# A nanobody against a STAS-like domain

How do you hold on to a surface that is oily in one place and charged right beside it? At this site, hydrophobic side chains lie next to acids, lysines and the backbone of a strand. A binder has to cover the nonpolar parts while offering something to the polar groups it takes away from water.

Our target is a STAS-like domain-containing protein from the Patescibacteria group, and the sequence may represent just one domain of it. Every structure and binding change here is a computer's prediction of the interface, and none is measured.

The target sequence: MIIQMSKFNTVLNGRPTAREAFLRLQQIINGSVEKEDITLDFMNVEVLTPSYADELLRALEGKYGSDKIKIINTSQAVLATIQAVK

The starting nanobody: QVQLQESGGGLVQAGGSLRLSCAASGRTYSIVTIGWFRQAPGKEREFVAAVNWRRGSTYYADSVKGRFTISRDNAKNTVFLQMNSLKPEDTAVYYCAGATWNFDPDPAEGYIYWGKGTQVTVSS

Folding the sequences together gives this model.
């Protein structure tokens, strides 16, 4: 499944909003992870802060495994932020 | 935390073959993707091929499709690049690289672990 991160906000900042996004993602995923990968689409995401990335991606990796999480359409700045939190 | 070491480079005649190896050591469980990049003198580093560590999915640059094959040996934590039908344009330093997230495979920025490189020279 493909999840458009810009639907949460084009500016993704703060651990509380990341935690809220994680809870929403769990509802959307709803057991589908065994059938398909979870693709995070960062098209039109203007800002991703390290705190948001750390909170969200660690939670997703912890629950579903990093090999189930695909990441696409990042700007160079967004990609660098994601890389820095691992 | 992860060390990557390339081997198998050398001098080969056009039309010949070489097999490169990339041995991974350290915290290899964190690796999601292993990729090969190359850099010729005076040129920018370019993507060659990648393989997903656990899933085995492969990706190739258009310039090498049908000539190069990437494969892995999970038991030995090693990735291979079989290079057939080599051309002088394939002359470059070849780098093995490791990513800890499943990004698009072709941007070098998605890779945080890098080997020192192995020289491949294809003579005409």
């Amino acid at each position: 499944m493909i999840i458009q991160m810009s639907k949460f906000n084009t500016v993704l900042n703060g651990r509380p909003t990341a935690r809220e996004a994680f809870l929403r993602l769990q509802q959307i995923i709803n057991g589908s992870v065994e059938k398909e990968d979870i693709t995070l689409d960062f098209m039109n995401v203007e800002v991703l802060t390290p705190s948001y990335a750390d909170e969200l991606l660690r939670a997703l990796e912890g629950k579903y495994g990093s090999d189930k999480i695909k990441i696409i359409n990042t700007s160079q700045a967004v990609l660098a932020t994601i890389q820095a939190v691992k | 935390q992860v060390q990557l070491q390339e081997s198998g480079g050398g001098l080969v005649q056009a039309g010949g073959s070489l097999r490169l190896s990339c041995a991974a050591s350290g915290r290899t469980y964190s690796i999601v993707t292993i990729g090969w990049f190359r850099q010729a003198p005076g040129k920018e580093r370019e993507f060659v091929a990648a393989v997903n560590w656990r899933r085995g999915s492969t990706y190739y640059a258009d310039s090498v499709k049908g000539r190069f094959t990437i494969s892995r040996d999970n038991a030995k934590n090693t990735v291979f690049l079989q290079m057939n039908s080599l051309k002088p344009e394939d002359t470059a330093v070849y780098y093995c690289a490791g990513a800890t997230w499943n990004f698009d495979p072709d941007p070098a920025e998605g890779y945080i672990y890098w080997g020192k490189g192995t020289q491949v020279t294809v003579s005409s």

Residues are numbered sequentially along each chain, with no antibody numbering scheme. At the outset, the binder's CDR3 loop lies across the target's hydrophobic L57, I71, L79 and I82 and reaches Q83 and K86, while CDR2 approaches D37. Each design makes one mutation in the parent sequence, meaning the best so far, and is compared with that parent.

## CDR3 and the helical face

We begin with Y111L, which at a glance seems to hurt predicted binding badly. The binder's Y111 only grazes the target's Q83, and with leucine the model finds no convincing way to dock the binder. So slight a contact hardly explains the loss. Perhaps the tyrosine ring supports the shape of CDR3 itself.

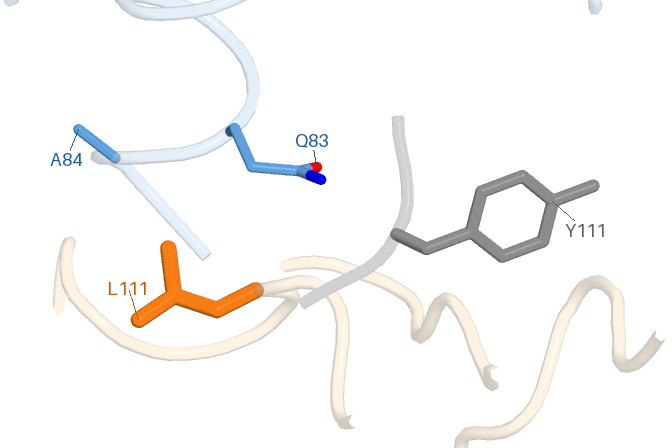
Y111L, overlaid on the parent's pose near Q83 and A84, with the old side chain gray, the new one orange and target residues blue. Throughout, dashed lines are the polar contacts of just the one model drawn; the discussion ignores those that don't recur across predictions.

If you make I112D next door, predicted binding goes down. The binder's isoleucine rests against the target's Q83, whereas the aspartate variant has no reliable pose. Aspartate brings a charge and much less nonpolar surface, which plausibly makes it a poor cover for the glutamine's carbon chain.

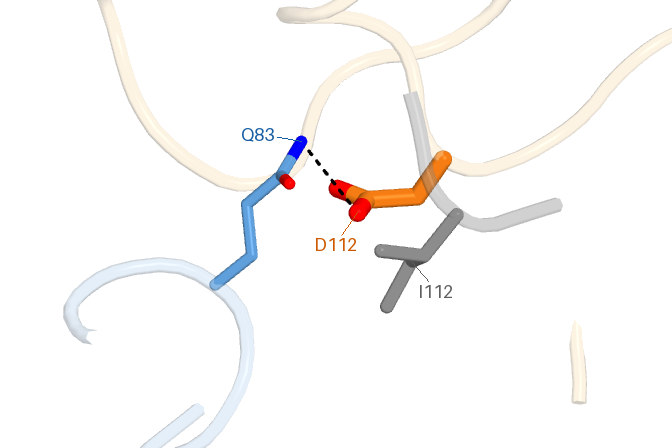
I112D beside the target's Q83.

The W101R variant is predicted to engage the target far less strongly than the parent. The binder's W101 sits against the target's L57, I71, I82 and K86, and with arginine the docking becomes uncertain. Arginine is long and has a flat tip, but that tip is charged and probably ill suited to such hydrophobic neighbors.

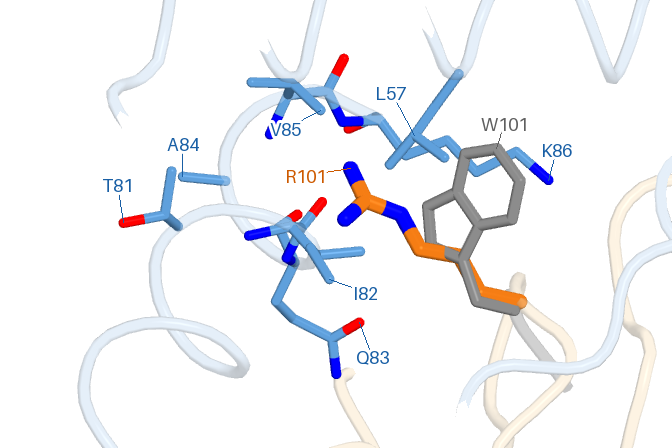
W101R, overlaid on the parent's pose, with target residues including L57, I82, V85 and K86.

For G110A, predicted binding holds about steady. The binder's glycine makes a backbone hydrogen bond to the target's Q83, while alanine just brushes L79 and Q83. There seems to be room for a methyl group, but no net reward for it. We keep the starting sequence.

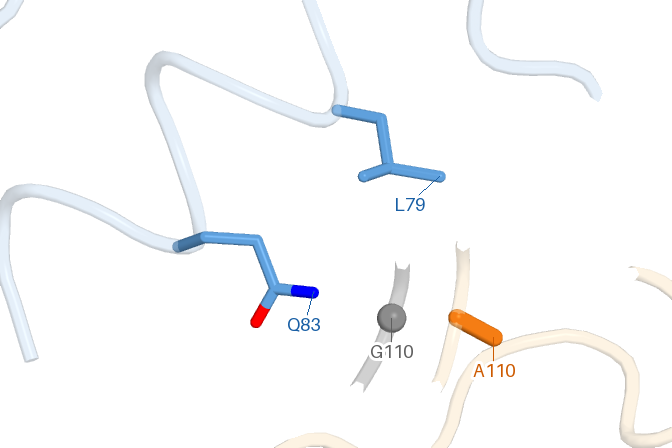
G110A near the target's L79 and Q83.

## CDR2 and the acidic edge

The prediction for N52L places it far above the parent. Yet neither asparagine nor leucine at this binder position keeps any lasting contact with the target, so the contacts cannot explain the gain. Leucine may pack better within the nanobody and help position its loops, though that is conjecture. N52L joins the parent sequence.

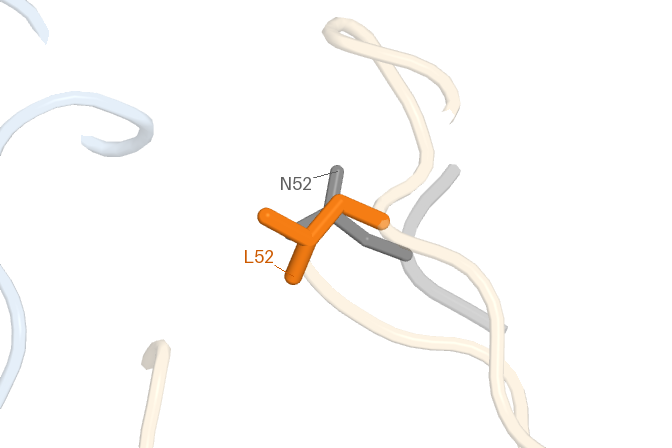
N52L, with no target residue close enough to be drawn.

Following R54Y, the target is expected to be bound far worse than by this new parent. The binder's R54 lies against the target's D67, and the tyrosine variant has no dependable pose. The likely cost is trading a flexible, positive side chain beside an acid for a stiff, neutral ring.

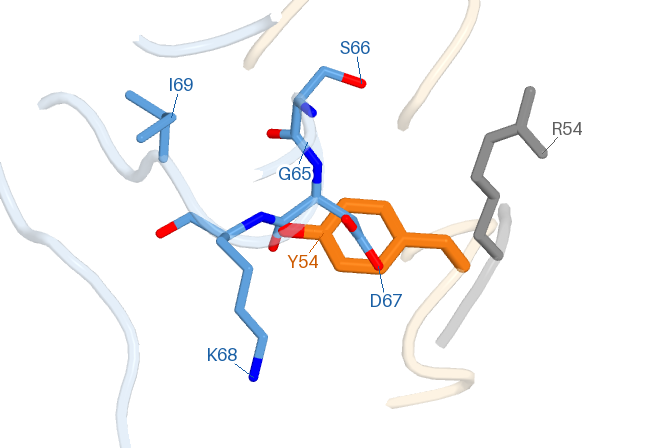
R54Y, overlaid on the parent's pose, with the target's G65, S66, D67, K68 and I69.

A quick look at R55D says it too hurts predicted binding severely. The binder's R55 forms a salt bridge with the target's D37 and leans on D67. With aspartate, the model cannot place the binder with any assurance. Reversing the charge would remove the salt bridge and bring an acid toward other acids, so both arginines stay.

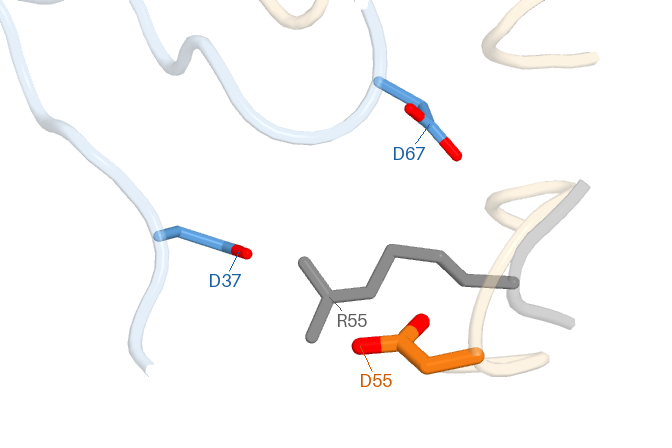
R55D with the target's D37 and D67.

## The strand and its neighbors

Make N102Y in CDR3, and predicted binding goes up. The binder's asparagine touches the target's K70 and pairs, backbone to backbone, with I71 in the strand. Tyrosine keeps both interactions, extends over D37, D67 and I69, and hydrogen bonds to D37. The ring appears to supply packing surface while carrying its hydroxyl out to the acid.

Elsewhere, the binder's V32 comes to rest on the target's S66, and the binder's R55 moves near the like-charged K68, a possible small cost. The parent sequence now carries N52L and N102Y.

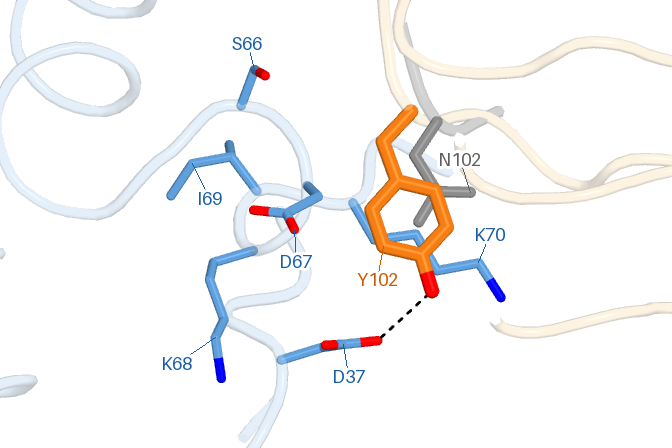
N102Y among target residues including D37, D67, I69 and K70.

The W101H variant is modelled as engaging the target much more weakly than that parent. Here the binder's tryptophan covers the target's L57, I71, I82 and K86 and also hydrogen bonds to the backbone of I82. Histidine yields no trustworthy pose. It can offer a ring and an NH group, but is probably too small and polar to span this patch.

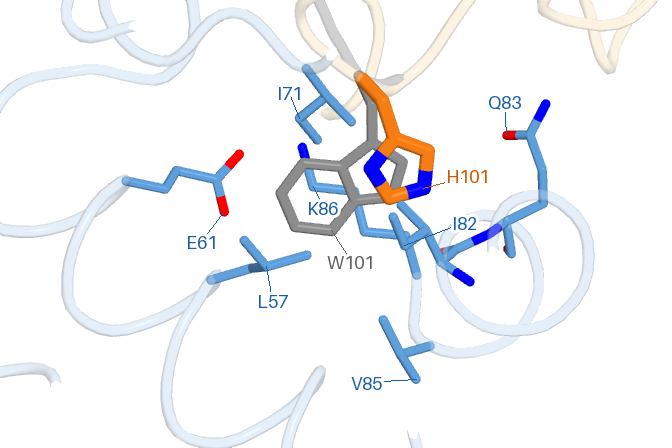
W101H, overlaid on the parent's pose, with target residues including L57, I71, I82 and K86.

With Y102H, predicted binding worsens. The binder's histidine retains the backbone pairing with the target's I71 and the contact with K70. It gives up the hydrogen bond to D37 and the packing on D37, D67 and I69, leaving it with the contacts asparagine had. A ring alone is apparently insufficient without tyrosine's reach, so Y102 stays.

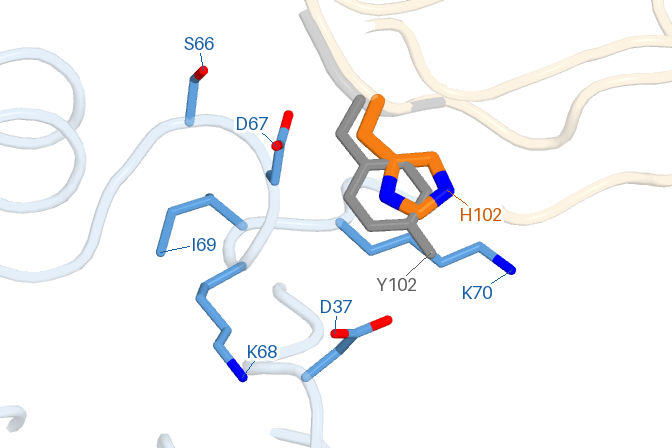
Y102H with target residues including D37, D67, I69 and K70.

## Around CDR2 and along CDR3

The calculation puts W53L above the parent. Neither tryptophan nor leucine at this CDR2 position touches the target consistently. The changes turn up elsewhere: the binder's R54 gains packing against the target's D67, while the binder's F103 loses its contact with I82. A smaller side chain may let CDR2 settle differently, though the contacts leave the cause open. W53L is carried forward alongside N52L and N102Y.

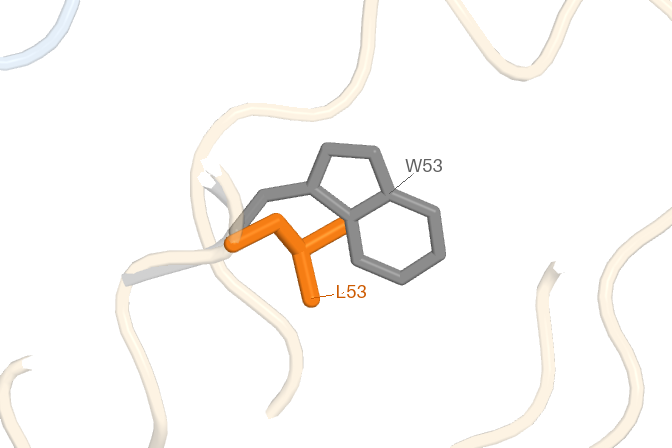
W53L, with no target residue near enough to appear.

After T100V, we expect the target to be bound far worse than by the updated parent. The binder's threonine packs against the target's K86 and makes a backbone hydrogen bond with it. Valine keeps the packing but loses the bond, and the binder's W101 slips away from the target's V85. These two side chains have nearly the same shape, so the hydroxyl seems to matter, perhaps by holding this stretch of loop in position.

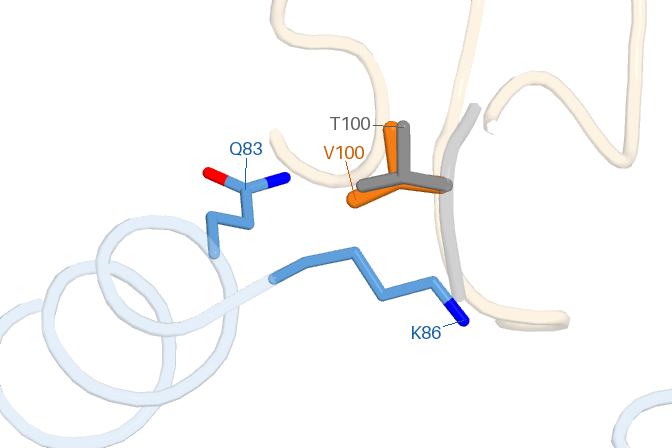
T100V near the target's Q83 and K86.

On a quick pass, Y102Q seems to hurt predicted binding a great deal. In this parent, the binder's tyrosine hydrogen bonds to the target's D37, lies along D37 and the stretch from D67 to K70, and pairs with the backbone of I71. Glutamine leaves the docking unresolved. Its flexible amide presumably cannot replace the broad ring, although the contacts do not say why a pose survives with the similar asparagine.

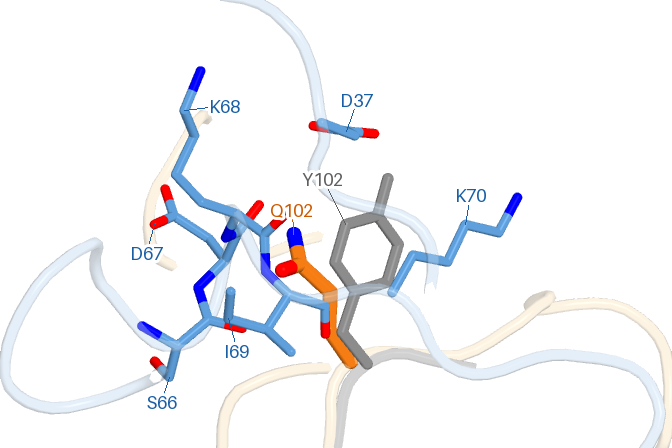
Y102Q, overlaid on the parent's pose, with target residues including D37, D67, K68, I69 and K70.

## The hydrophobic patch

If you make E109D, predicted binding drops sharply. The binder's glutamate packs against the target's L79, and the aspartate variant has no credible pose. The charge is unchanged, and only a methylene group is gone. That extra carbon may provide the surface that meets the leucine while keeping the carboxylate clear of it.

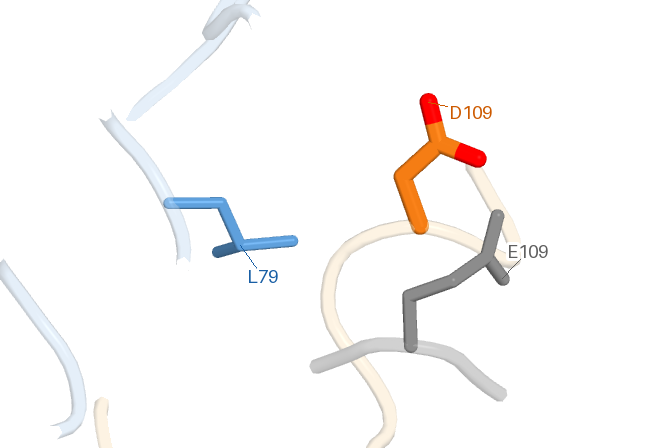
E109D beside the target's L79.

The W101N variant is predicted to hold the target far less strongly than the parent does. The binder's tryptophan now spreads over the target's L57, E61, I71, I82, V85 and K86, still bonding to the backbone of I82. With asparagine, the model settles on no clear arrangement. A small amide can donate a hydrogen bond, but would likely leave most of this surface uncovered.

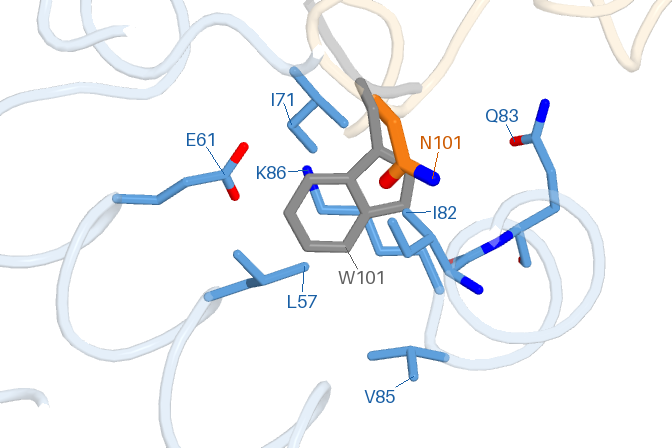
W101N, overlaid on the parent's pose, with target residues including L57, E61, I71, I82 and V85.

For W101I, predicted binding also worsens greatly. Of tryptophan's contacts, isoleucine keeps only the packing on the target's K86. The binder's F103 loses L79 and Q83 as well, and its R55 moves away from K68, suggesting that the whole interface shifts. Hydrophobicity alone seems inadequate here. Taken with arginine, histidine and asparagine, this points to tryptophan's combination of breadth, nonpolar surface and a hydrogen bond donor.

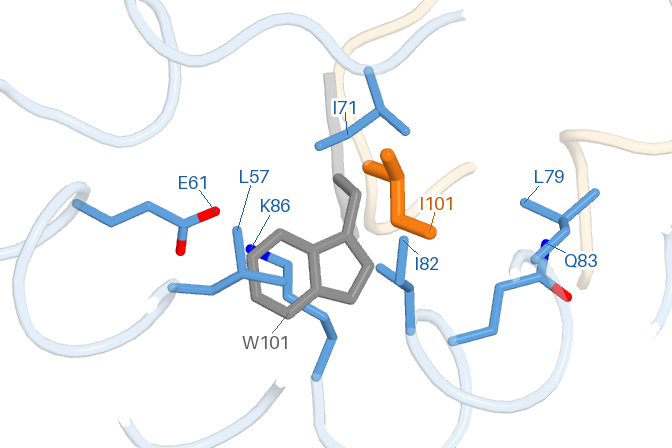
W101I among target residues including L57, I71, L79, I82 and K86.

## The whole interface

The best design overall combines N52L, W53L and N102Y. It is predicted to bind far better than the starting nanobody, and its modelled interface is a confident one.

Its sequence: QVQLQESGGGLVQAGGSLRLSCAASGRTYSIVTIGWFRQAPGKEREFVAAVLLRRGSTYYADSVKGRFTISRDNAKNTVFLQMNSLKPEDTAVYYCAGATWYFDPDPAEGYIYWGKGTQVTVSS

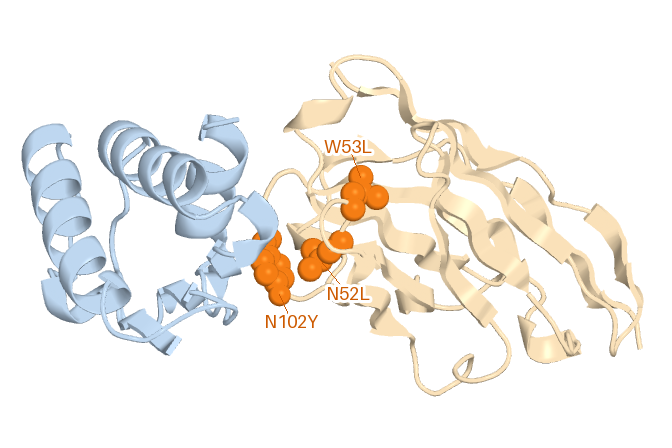
The whole final complex, with the target pale blue, the binder pale orange and the side chains that differ from the start as orange spheres.

So what does this target want from a binder? The predictions favor a CDR3 anchored by tryptophan at 101, covering the patch around the target's L57, I71 and I82. They favor tyrosine at 102, pairing with the backbone of I71 and reaching D37, and threonine at 100 against K86. Farther along, they prefer glutamate's length at 109 against L79, tyrosine at 111, and nonpolar isoleucine at 112 against Q83. Position 110 accepts glycine or alanine.

The binder's F103 adds packing on the target's I71, L79 and Q83, and its D104 forms a salt bridge with K70, though neither is tested by mutation. In CDR2, the predictions favor arginines at 54 and 55, which form salt bridges with the target's D67 and D37 respectively, backed by leucines at 52 and 53 that seem to act indirectly.

They disfavor replacing the aromatic side chains at 101, 102 and 111 with smaller or more polar ones, giving up the positive charges that face the acidic edge, or putting an acid at 112. Even seemingly mild changes, such as removing the hydroxyl at 100 or a methylene at 109, carry a large predicted cost.